Student: What are the sequences?

Tutor: You have them, so read them out.

Student: The target, a DUF2750 domain-containing protein from Gammaproteobacteria, is MKTDQPSDISDKKMEQNFKKNYQDFIENVLHTQKVWGLQCAEGWAVCESNDYKDKEVLLFWSDENKAKKLAIDEWADYQPMMIEIDVFIDSWLHGMDEDGIYVGVDWGTDLDGVEIEPVVLIDDLLDD

The starting binder, a nanobody, is EVQLVESGGGLVQAGGSLRLSCVASGILLDLYELAWYRQPPGNERDWVATIRPLSTYYADSVKGRFTVSRDNAKNTLYLQMNSLEPEDTATYYCWDNYYDIWGQGTLVTVSS

The predicted pose of the binder on its target:
């Protein structure tokens, strides 16, 4: 059984990697009770959505080193900042949902991955 | 323990300006949602402005005249009030959403 197209195989592999990264983020955050963002004096690391026109994605990581790897180029003067899981859920995710901002978790330097609604992420964090 | 302390209130003429401060201890302000409320004499507390880590919102009655900001180095929230009107007379309160903690308030009186 041959594949239909090379792009179909590549897309399926990419989707599997995004799903695994998301699941690993959930597991790691529930274990450590900590989430990491990137902050400078003027704000937080955010990028344009890859999936939705005119939407922003705010980025978070499950551990400090993952966040620090993204402190390059335009974010070179940013620092990892720890947010306790309770504050993340109660202040950040609820606020971001009201603001229409999507969440990107454990993204690498290619700035691509799962883009999720804050309320869906809240549900996944609270189900465990 | 989390504490919020407001200051900067006083008597000012209509058209004037004041800057209110809210100094926090026990939390890092830039990680939390905070708000300014005001209570006019004999009335209920009214929402004035909210600051989140990524966004700010204002009541229609103060848009364009009031600006909320933070100074992370001083762990202080500010409310810059310009073009003050007698209707802005109130006790102003700083509030933290997560802990549901209020400051004791600072009185602003705007005379005509």
């Amino acid at each position: 059984m041959k594949t239909d197209q090379p792009s179909d195989i590549s897309d399926k592999k990419m989707e599997q990697n995004f799903k695994k990264n998301y699941q690993d983020f959930i597991e790691n955050v529930l274990h450590t009770q900590k989430v990491w963002g990137l902050q400078c004096a003027e704000g937080w690391a955010v990028c344009e959505s890859n999936d939705y026109k005119d939407k922003e994605v705010l980025l978070f990581w499950s551990d400090e080193n993952k966040a620090k790897k993204l402190a390059i180029d335009e974010w070179a003067d940013y620092q990892p900042m720890m947010i306790e899981i309770d504050v993340f859920i109660d202040s950040w995710l609820h606020g971001m949902d009201e603001d229409g901002i999507y969440v990107g978790v454990d993204w690498g330097t290619d700035l691509d991955g799962v883009e999720i609604e804050p309320v869906v992420l809240i549900d996944d964090l609270l189900d465990d | 323990e989390v504490q919020l302390v407001e200051s900067g209130g006083g008597l000012v003429q209509a058209g004037g300006s004041l800057r209110l401060s809210c100094v926090a201890s026990g939390i890092l302000l830039d990680l939390y949602e905070l708000a300014w409320y005001r209570q006019p004499p004999g009335n209920e507390r009214d929402w004035v402005a909210t600051i989140r880590p990524l966004s700010t919102y204002y009541a229609d009655s103060v848009k364009g005249r009031f600006t909320v900001s933070r100074d992370n180095a001083k762990n202080t929230l500010y409310l810059q009030m310009n073009s003050l009107e007698p209707e802005d007379t109130a006790t102003y309160y700083c509030w933290d959403n997560y802990y549901d903690i209020w400051g004791q308030g600072t009185l602003v009186t705007v005379s005509s």

Where do they meet?

Tutor: The target offers strand residues such as Gln39, Trp44 and Leu58, and helical residues including Val87, Ser91, Trp92, Glu98 and Asp99. The nanobody faces them with its loops CDR1, CDR2 and CDR3, numbered sequentially rather than by an antibody scheme. All structures and binding effects here come from prediction, not laboratory measurement. Each trial substitutes binder residues in the best design so far, called the reference.

Student: Take glutamate 33 to leucine with arginine 52 to tyrosine. Glu33 grazes target Ser91, while Arg52, in CDR2, rests against target Gly95 and Glu98 and forms salt bridges with Glu98 and Asp99.

Tutor: The pair is predicted to impair binding, and no reliable pose emerges. Losing the salt bridges is a plausible cause, though either substitution could contribute.

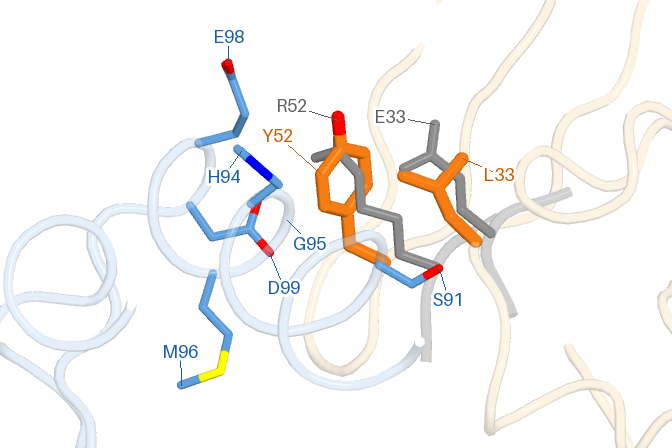
Arginine 52 to tyrosine and glutamate 33 to leucine near target Ser91, Glu98 and Asp99, with old side chains gray, new ones orange and target residues blue. In every panel, a dashed line is a polar contact in that particular model; a bond that most other predictions lack is treated as absent in the text.

Student: What about tyrosine 57 to asparagine? This CDR2 tyrosine lies against target Asp99 and hydrogen-bonds to it.

Tutor: That is predicted to impair binding, leaving the placement uncertain. Asparagine can hydrogen-bond, but probably lacks the reach.

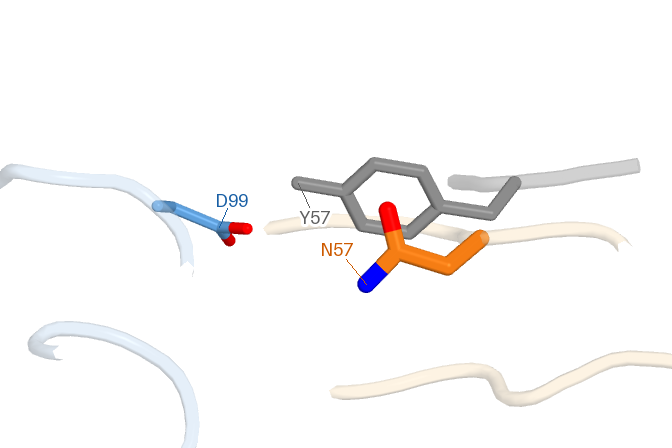
Tyrosine 57 to asparagine beside target Asp99.

Student: Suppose tyrosine 57 to asparagine comes with leucine 31 to phenylalanine. Leu31, in CDR1, touches target Trp44 and makes a backbone hydrogen bond with Trp92.

Tutor: Again the prediction is impaired binding, without a dependable pose. Asn57 does that alone, so we learn little about phenylalanine.

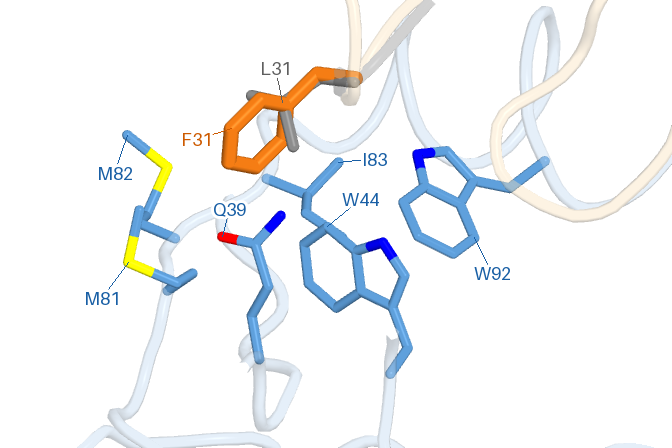
Leucine 31 to phenylalanine near target Trp44 and Trp92.

Student: And tyrosine 32 to glutamate with tyrosine 57 to histidine? The first leans on target Val87, the second on Asp99.

Tutor: Together they are predicted to impair binding, and the complex is poorly defined. A carboxylate may suit neither valine nor this acidic target, but histidine could also be responsible.

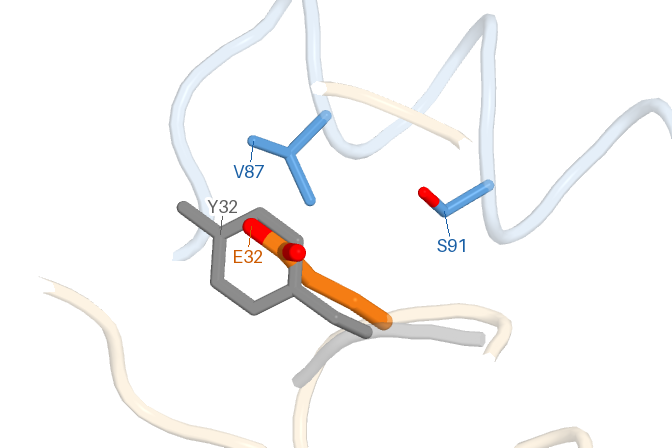
Tyrosine 32 to glutamate near target Val87 and Ser91.

Student: How does arginine 52 to threonine fare alone, at the salt bridges to target Glu98 and Asp99?

Tutor: It is predicted to impair binding severely, with no trustworthy pose. The likely cost is giving up the hold on that acidic patch with nothing to compensate.

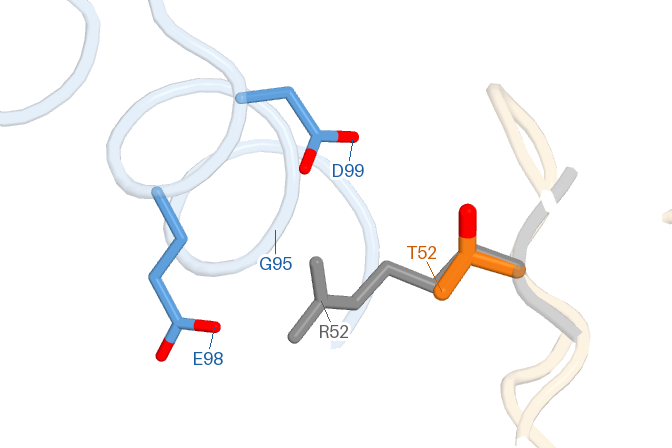
Arginine 52 to threonine, overlaid on the reference pose, near target Glu98 and Asp99.

Student: Consider aspartate 30 to asparagine, in CDR1, where Asp30 hydrogen-bonds to target Gln39.

Tutor: This is predicted to improve binding and becomes the reference. The hydrogen bond persists, and binder Pro53 gains contact with target Trp44. Shedding a negative charge while keeping the shape probably helps against an acidic target.

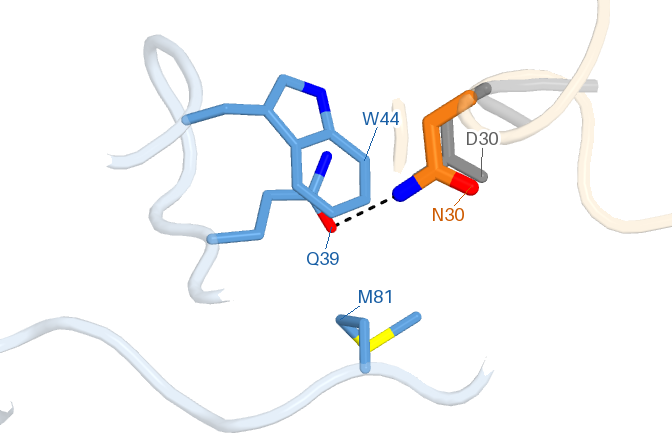
Aspartate 30 to asparagine near target Gln39, Trp44 and Met81.

Student: Now asparagine 30 to threonine with tyrosine 57 to asparagine? They hydrogen-bond to target Gln39 and Asp99, respectively.

Tutor: The combination is predicted to impair binding. Thr30 keeps its bond, but Asn57 has no stable contact. Binder Arg52 also stops packing against target Glu98, and Pro53 against Trp44. This fits asparagine being too short at 57, though threonine's share is unknown.

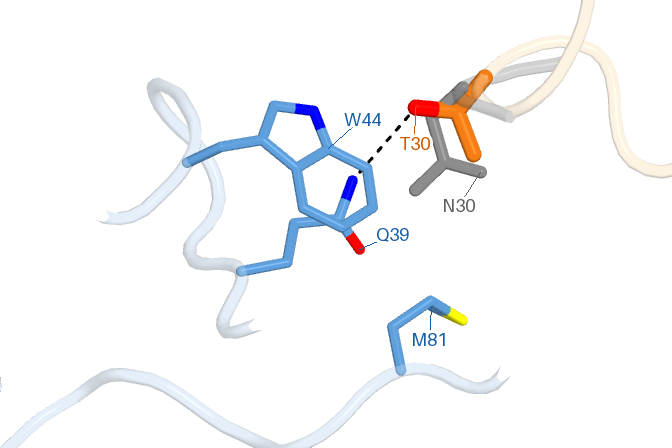
Asparagine 30 to threonine near target Gln39, Trp44 and Met81.

Student: What of asparagine 30 to valine with arginine 52 to threonine, at the bond to target Gln39 and the salt bridges?

Tutor: Predicted binding is greatly impaired, and no clear pose forms. Valine's side chain cannot hydrogen-bond, but Thr52 alone could account for this.

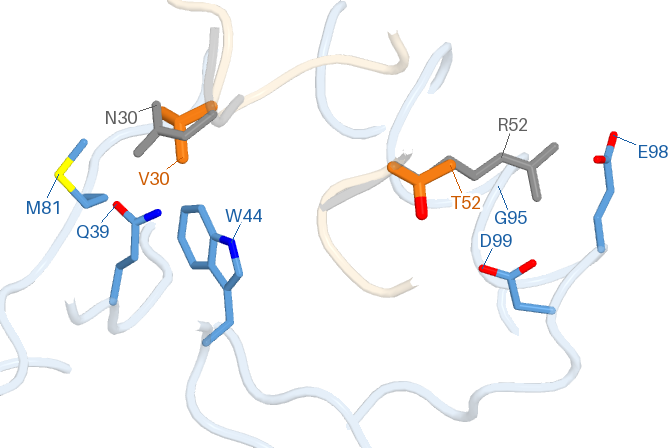
Arginine 52 to threonine and asparagine 30 to valine, overlaid on the reference pose, near target Gln39, Glu98 and Asp99.

Student: Then arginine 52 to asparagine with proline 53 to methionine? Beside the arginine's salt bridges, Pro53 sits against target Trp44 and Trp92.

Tutor: Binding is predicted to stay about the same, so the reference stands. Asn52 hydrogen-bonds to target Asp99, and Met53 touches both tryptophans. The pose shifts: binder Asn30 takes over Leu31's contacts with target Trp44 and Trp92, and Tyr32 trades Val87 for a backbone bond with Ser91. These contacts may offset the missing salt bridges.

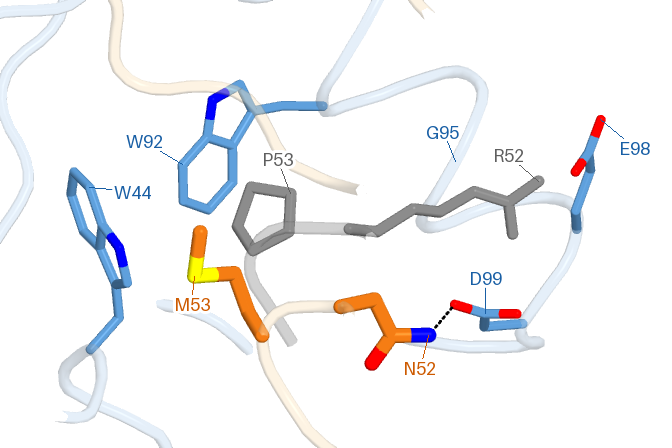
Proline 53 to methionine and arginine 52 to asparagine near target Trp44, Trp92 and Asp99.

Student: How about asparagine 30 to serine with tyrosine 32 to isoleucine, at the contacts with target Gln39 and Val87?

Tutor: They are predicted to impair binding sharply, with no convincing placement. Shorter side chains may leave CDR1 poorly seated, but their effects cannot be separated.

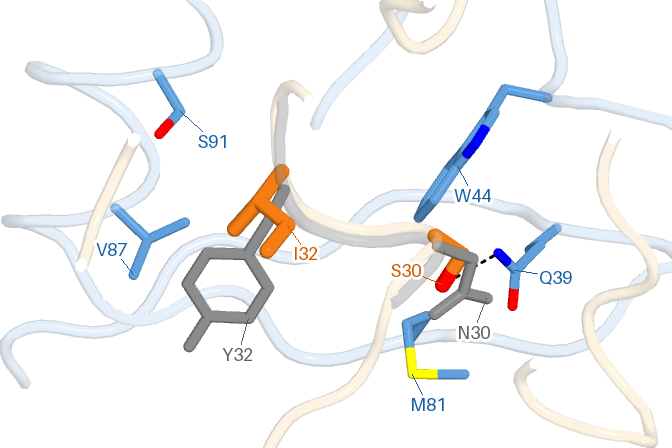
Asparagine 30 to serine and tyrosine 32 to isoleucine near target Gln39 and Val87.

Student: And leucine 28 to tyrosine? This CDR1 leucine only brushes target Met81.

Tutor: Little change in binding is predicted, and the reference stays. Tyr28 finds no lasting partner, and binder Pro53 loses target Trp44. Position 28 seems peripheral.

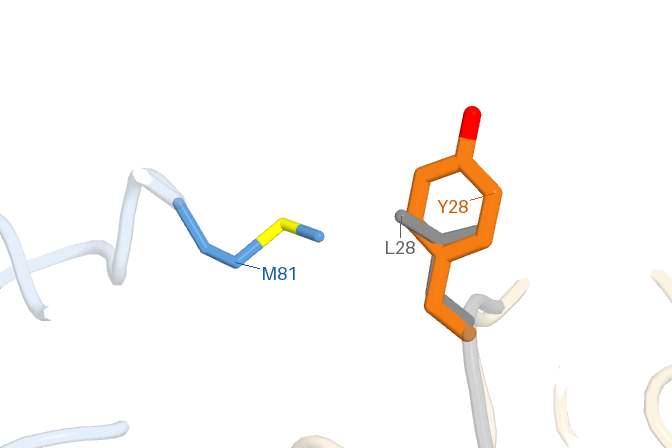
Leucine 28 to tyrosine beside target Met81.

Student: Take asparagine 30 to aspartate with arginine 52 to methionine, again at target Gln39 and the acidic pair.

Tutor: A large impairment of binding is predicted, and the pose is unresolved. Asp30 restores the less favored starting residue, while methionine has length but no charge. Both probably worsen the match to an acidic surface.

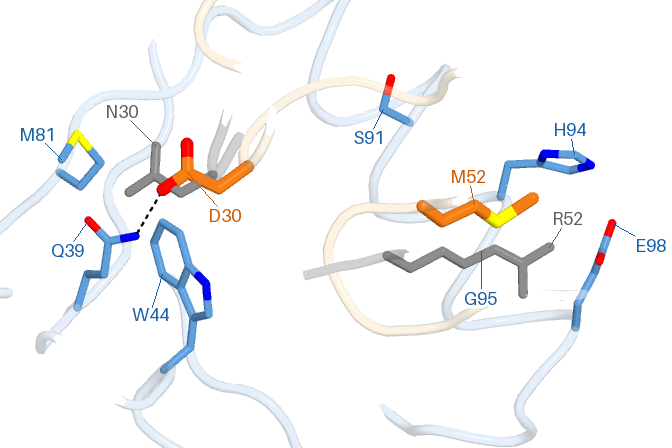
Arginine 52 to methionine and asparagine 30 to aspartate near target Gln39, Gly95 and Glu98.

Student: What does tyrosine 32 to lysine do, where the ring meets target Val87?

Tutor: By itself it is predicted to impair binding heavily, with no credible pose. The ring's broad surface apparently matters more than added positive charge.

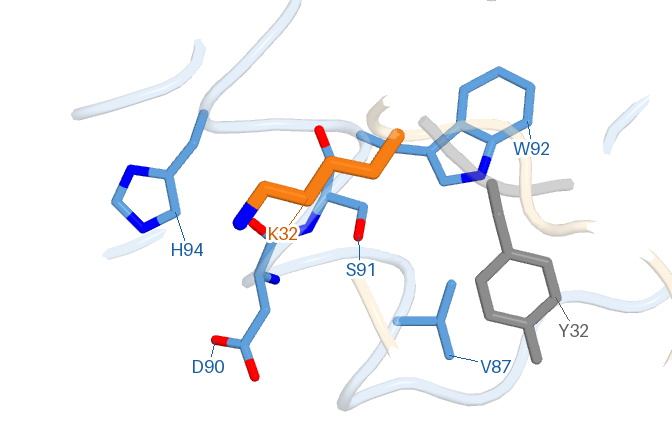
Tyrosine 32 to lysine, overlaid on the reference pose, near target Val87, Asp90 and Ser91.

Student: And arginine 52 to threonine with serine 55 to arginine? Ser55, also in CDR2, hydrogen-bonds to target Asp99, one of Arg52's partners.

Tutor: This is predicted to impair binding greatly, and the placement is unreliable. An arginine at 55 does not seem to replace the one at 52, perhaps because of its geometry.

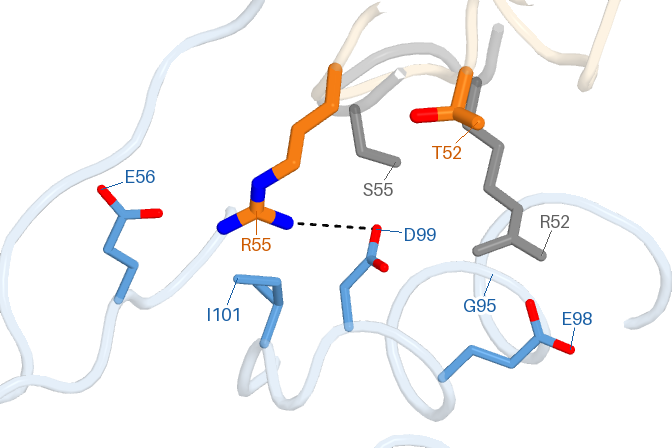
Arginine 52 to threonine and serine 55 to arginine near target Glu56, Glu98 and Asp99.

Student: What about proline 53 to isoleucine with asparagine 97 to histidine? Pro53 touches target Trp44 and Trp92, while Asn97, in CDR3, has no consistent contact.

Tutor: The pair is predicted to improve binding greatly and becomes the reference. Ile53 touches both tryptophans and adds target Leu58, while His97 makes no stable contact. The pose shifts: binder Asn30 gains target Met81 and a backbone bond with Trp92, Leu31 gives up its main contacts, and Tyr32 exchanges Val87 for a backbone bond with Ser91. Better filling of the hydrophobic patch is plausible, but histidine could contribute indirectly.

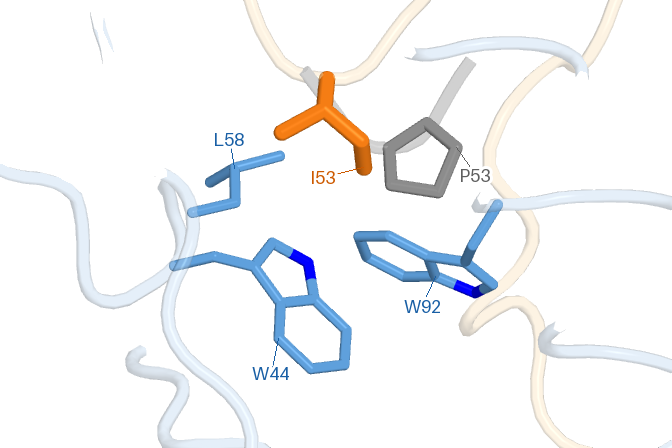
Proline 53 to isoleucine near target Trp44, Leu58 and Trp92.

Student: And leucine 54 to asparagine? In this pose, that CDR2 leucine rests on target Glu56 and Ile101.

Tutor: It is predicted to impair binding. Asn54 merely skims target Val46 and Glu56, and binder Tyr32 stops packing against target Ser91. A polar amide probably covers this partly hydrophobic surface less well.

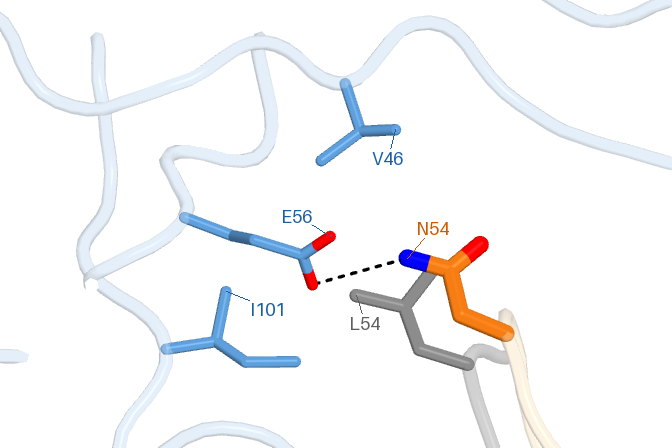
Leucine 54 to asparagine near target Val46, Glu56 and Ile101.

Student: Consider leucine 31 to threonine with isoleucine 53 to valine. Leu31 now only grazes target Val87, Ser91 and Trp92, while Ile53 sits against Trp44, Leu58 and Trp92.

Tutor: These are predicted to improve binding and are carried forward. Both positions keep their partners, and binder Arg52 gains packing against target Asp99. Smaller side chains may ease the fit, but the contacts do not reveal which substitution helps.

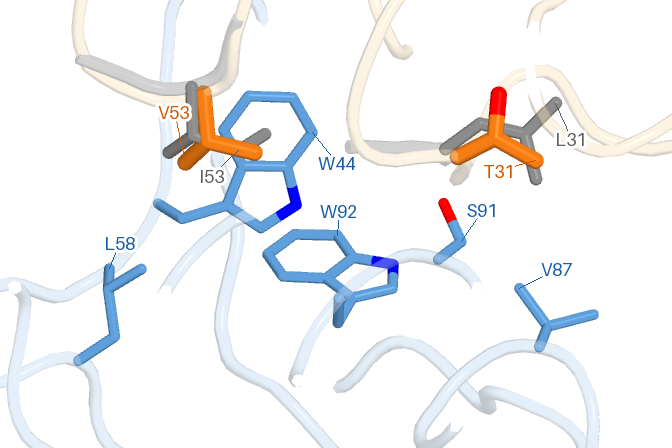
Isoleucine 53 to valine and leucine 31 to threonine near target Trp44, Leu58, Val87 and Trp92.

Student: Which design is best overall?

Tutor: That one, carrying Asn30, Thr31, Val53 and His97. Its modelled interface is confident, and it is predicted to bind far better than the start. Its sequence is EVQLVESGGGLVQAGGSLRLSCVASGILLNTYELAWYRQPPGNERDWVATIRVLSTYYADSVKGRFTVSRDNAKNTLYLQMNSLEPEDTATYYCWDHYYDIWGQGTLVTVSS

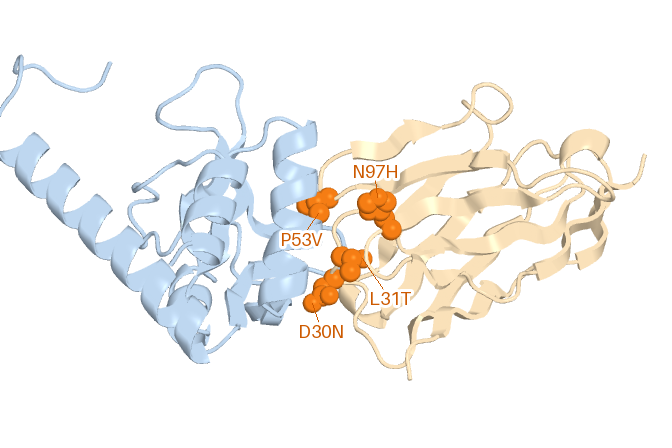
The final complex, with the target pale blue, the binder pale orange and side chains that differ from the start as orange spheres.

Student: So what does this target want from a binder?

Tutor: The predictions favor hydrophobic side chains in CDR2: a branched one at 53 against target Trp44, Leu58 and Trp92, and leucine at 54 against Val46, Leu58 and Ile101. Beside them, they favor arginine at 52, pairing with target Glu98 and Asp99. In CDR1 they favor neutral asparagine at 30, near target Met81, and tyrosine at 32, which finally lies along the helix from Ser91 to Asp99.

Binder Tyr98 covers target Asp86, Val87, Asp90 and Ser91, while framework Arg70 and Asn72 meet Trp44, though no trial varies them. Binder Glu33 remains near the like-charged target Glu98, a possible weak point.

The predictions argue against aspartate at 30, lysine at 32, asparagine at 54 and, at least in the earlier pose, asparagine at 57. They also disfavor replacing Arg52 without compensating contacts.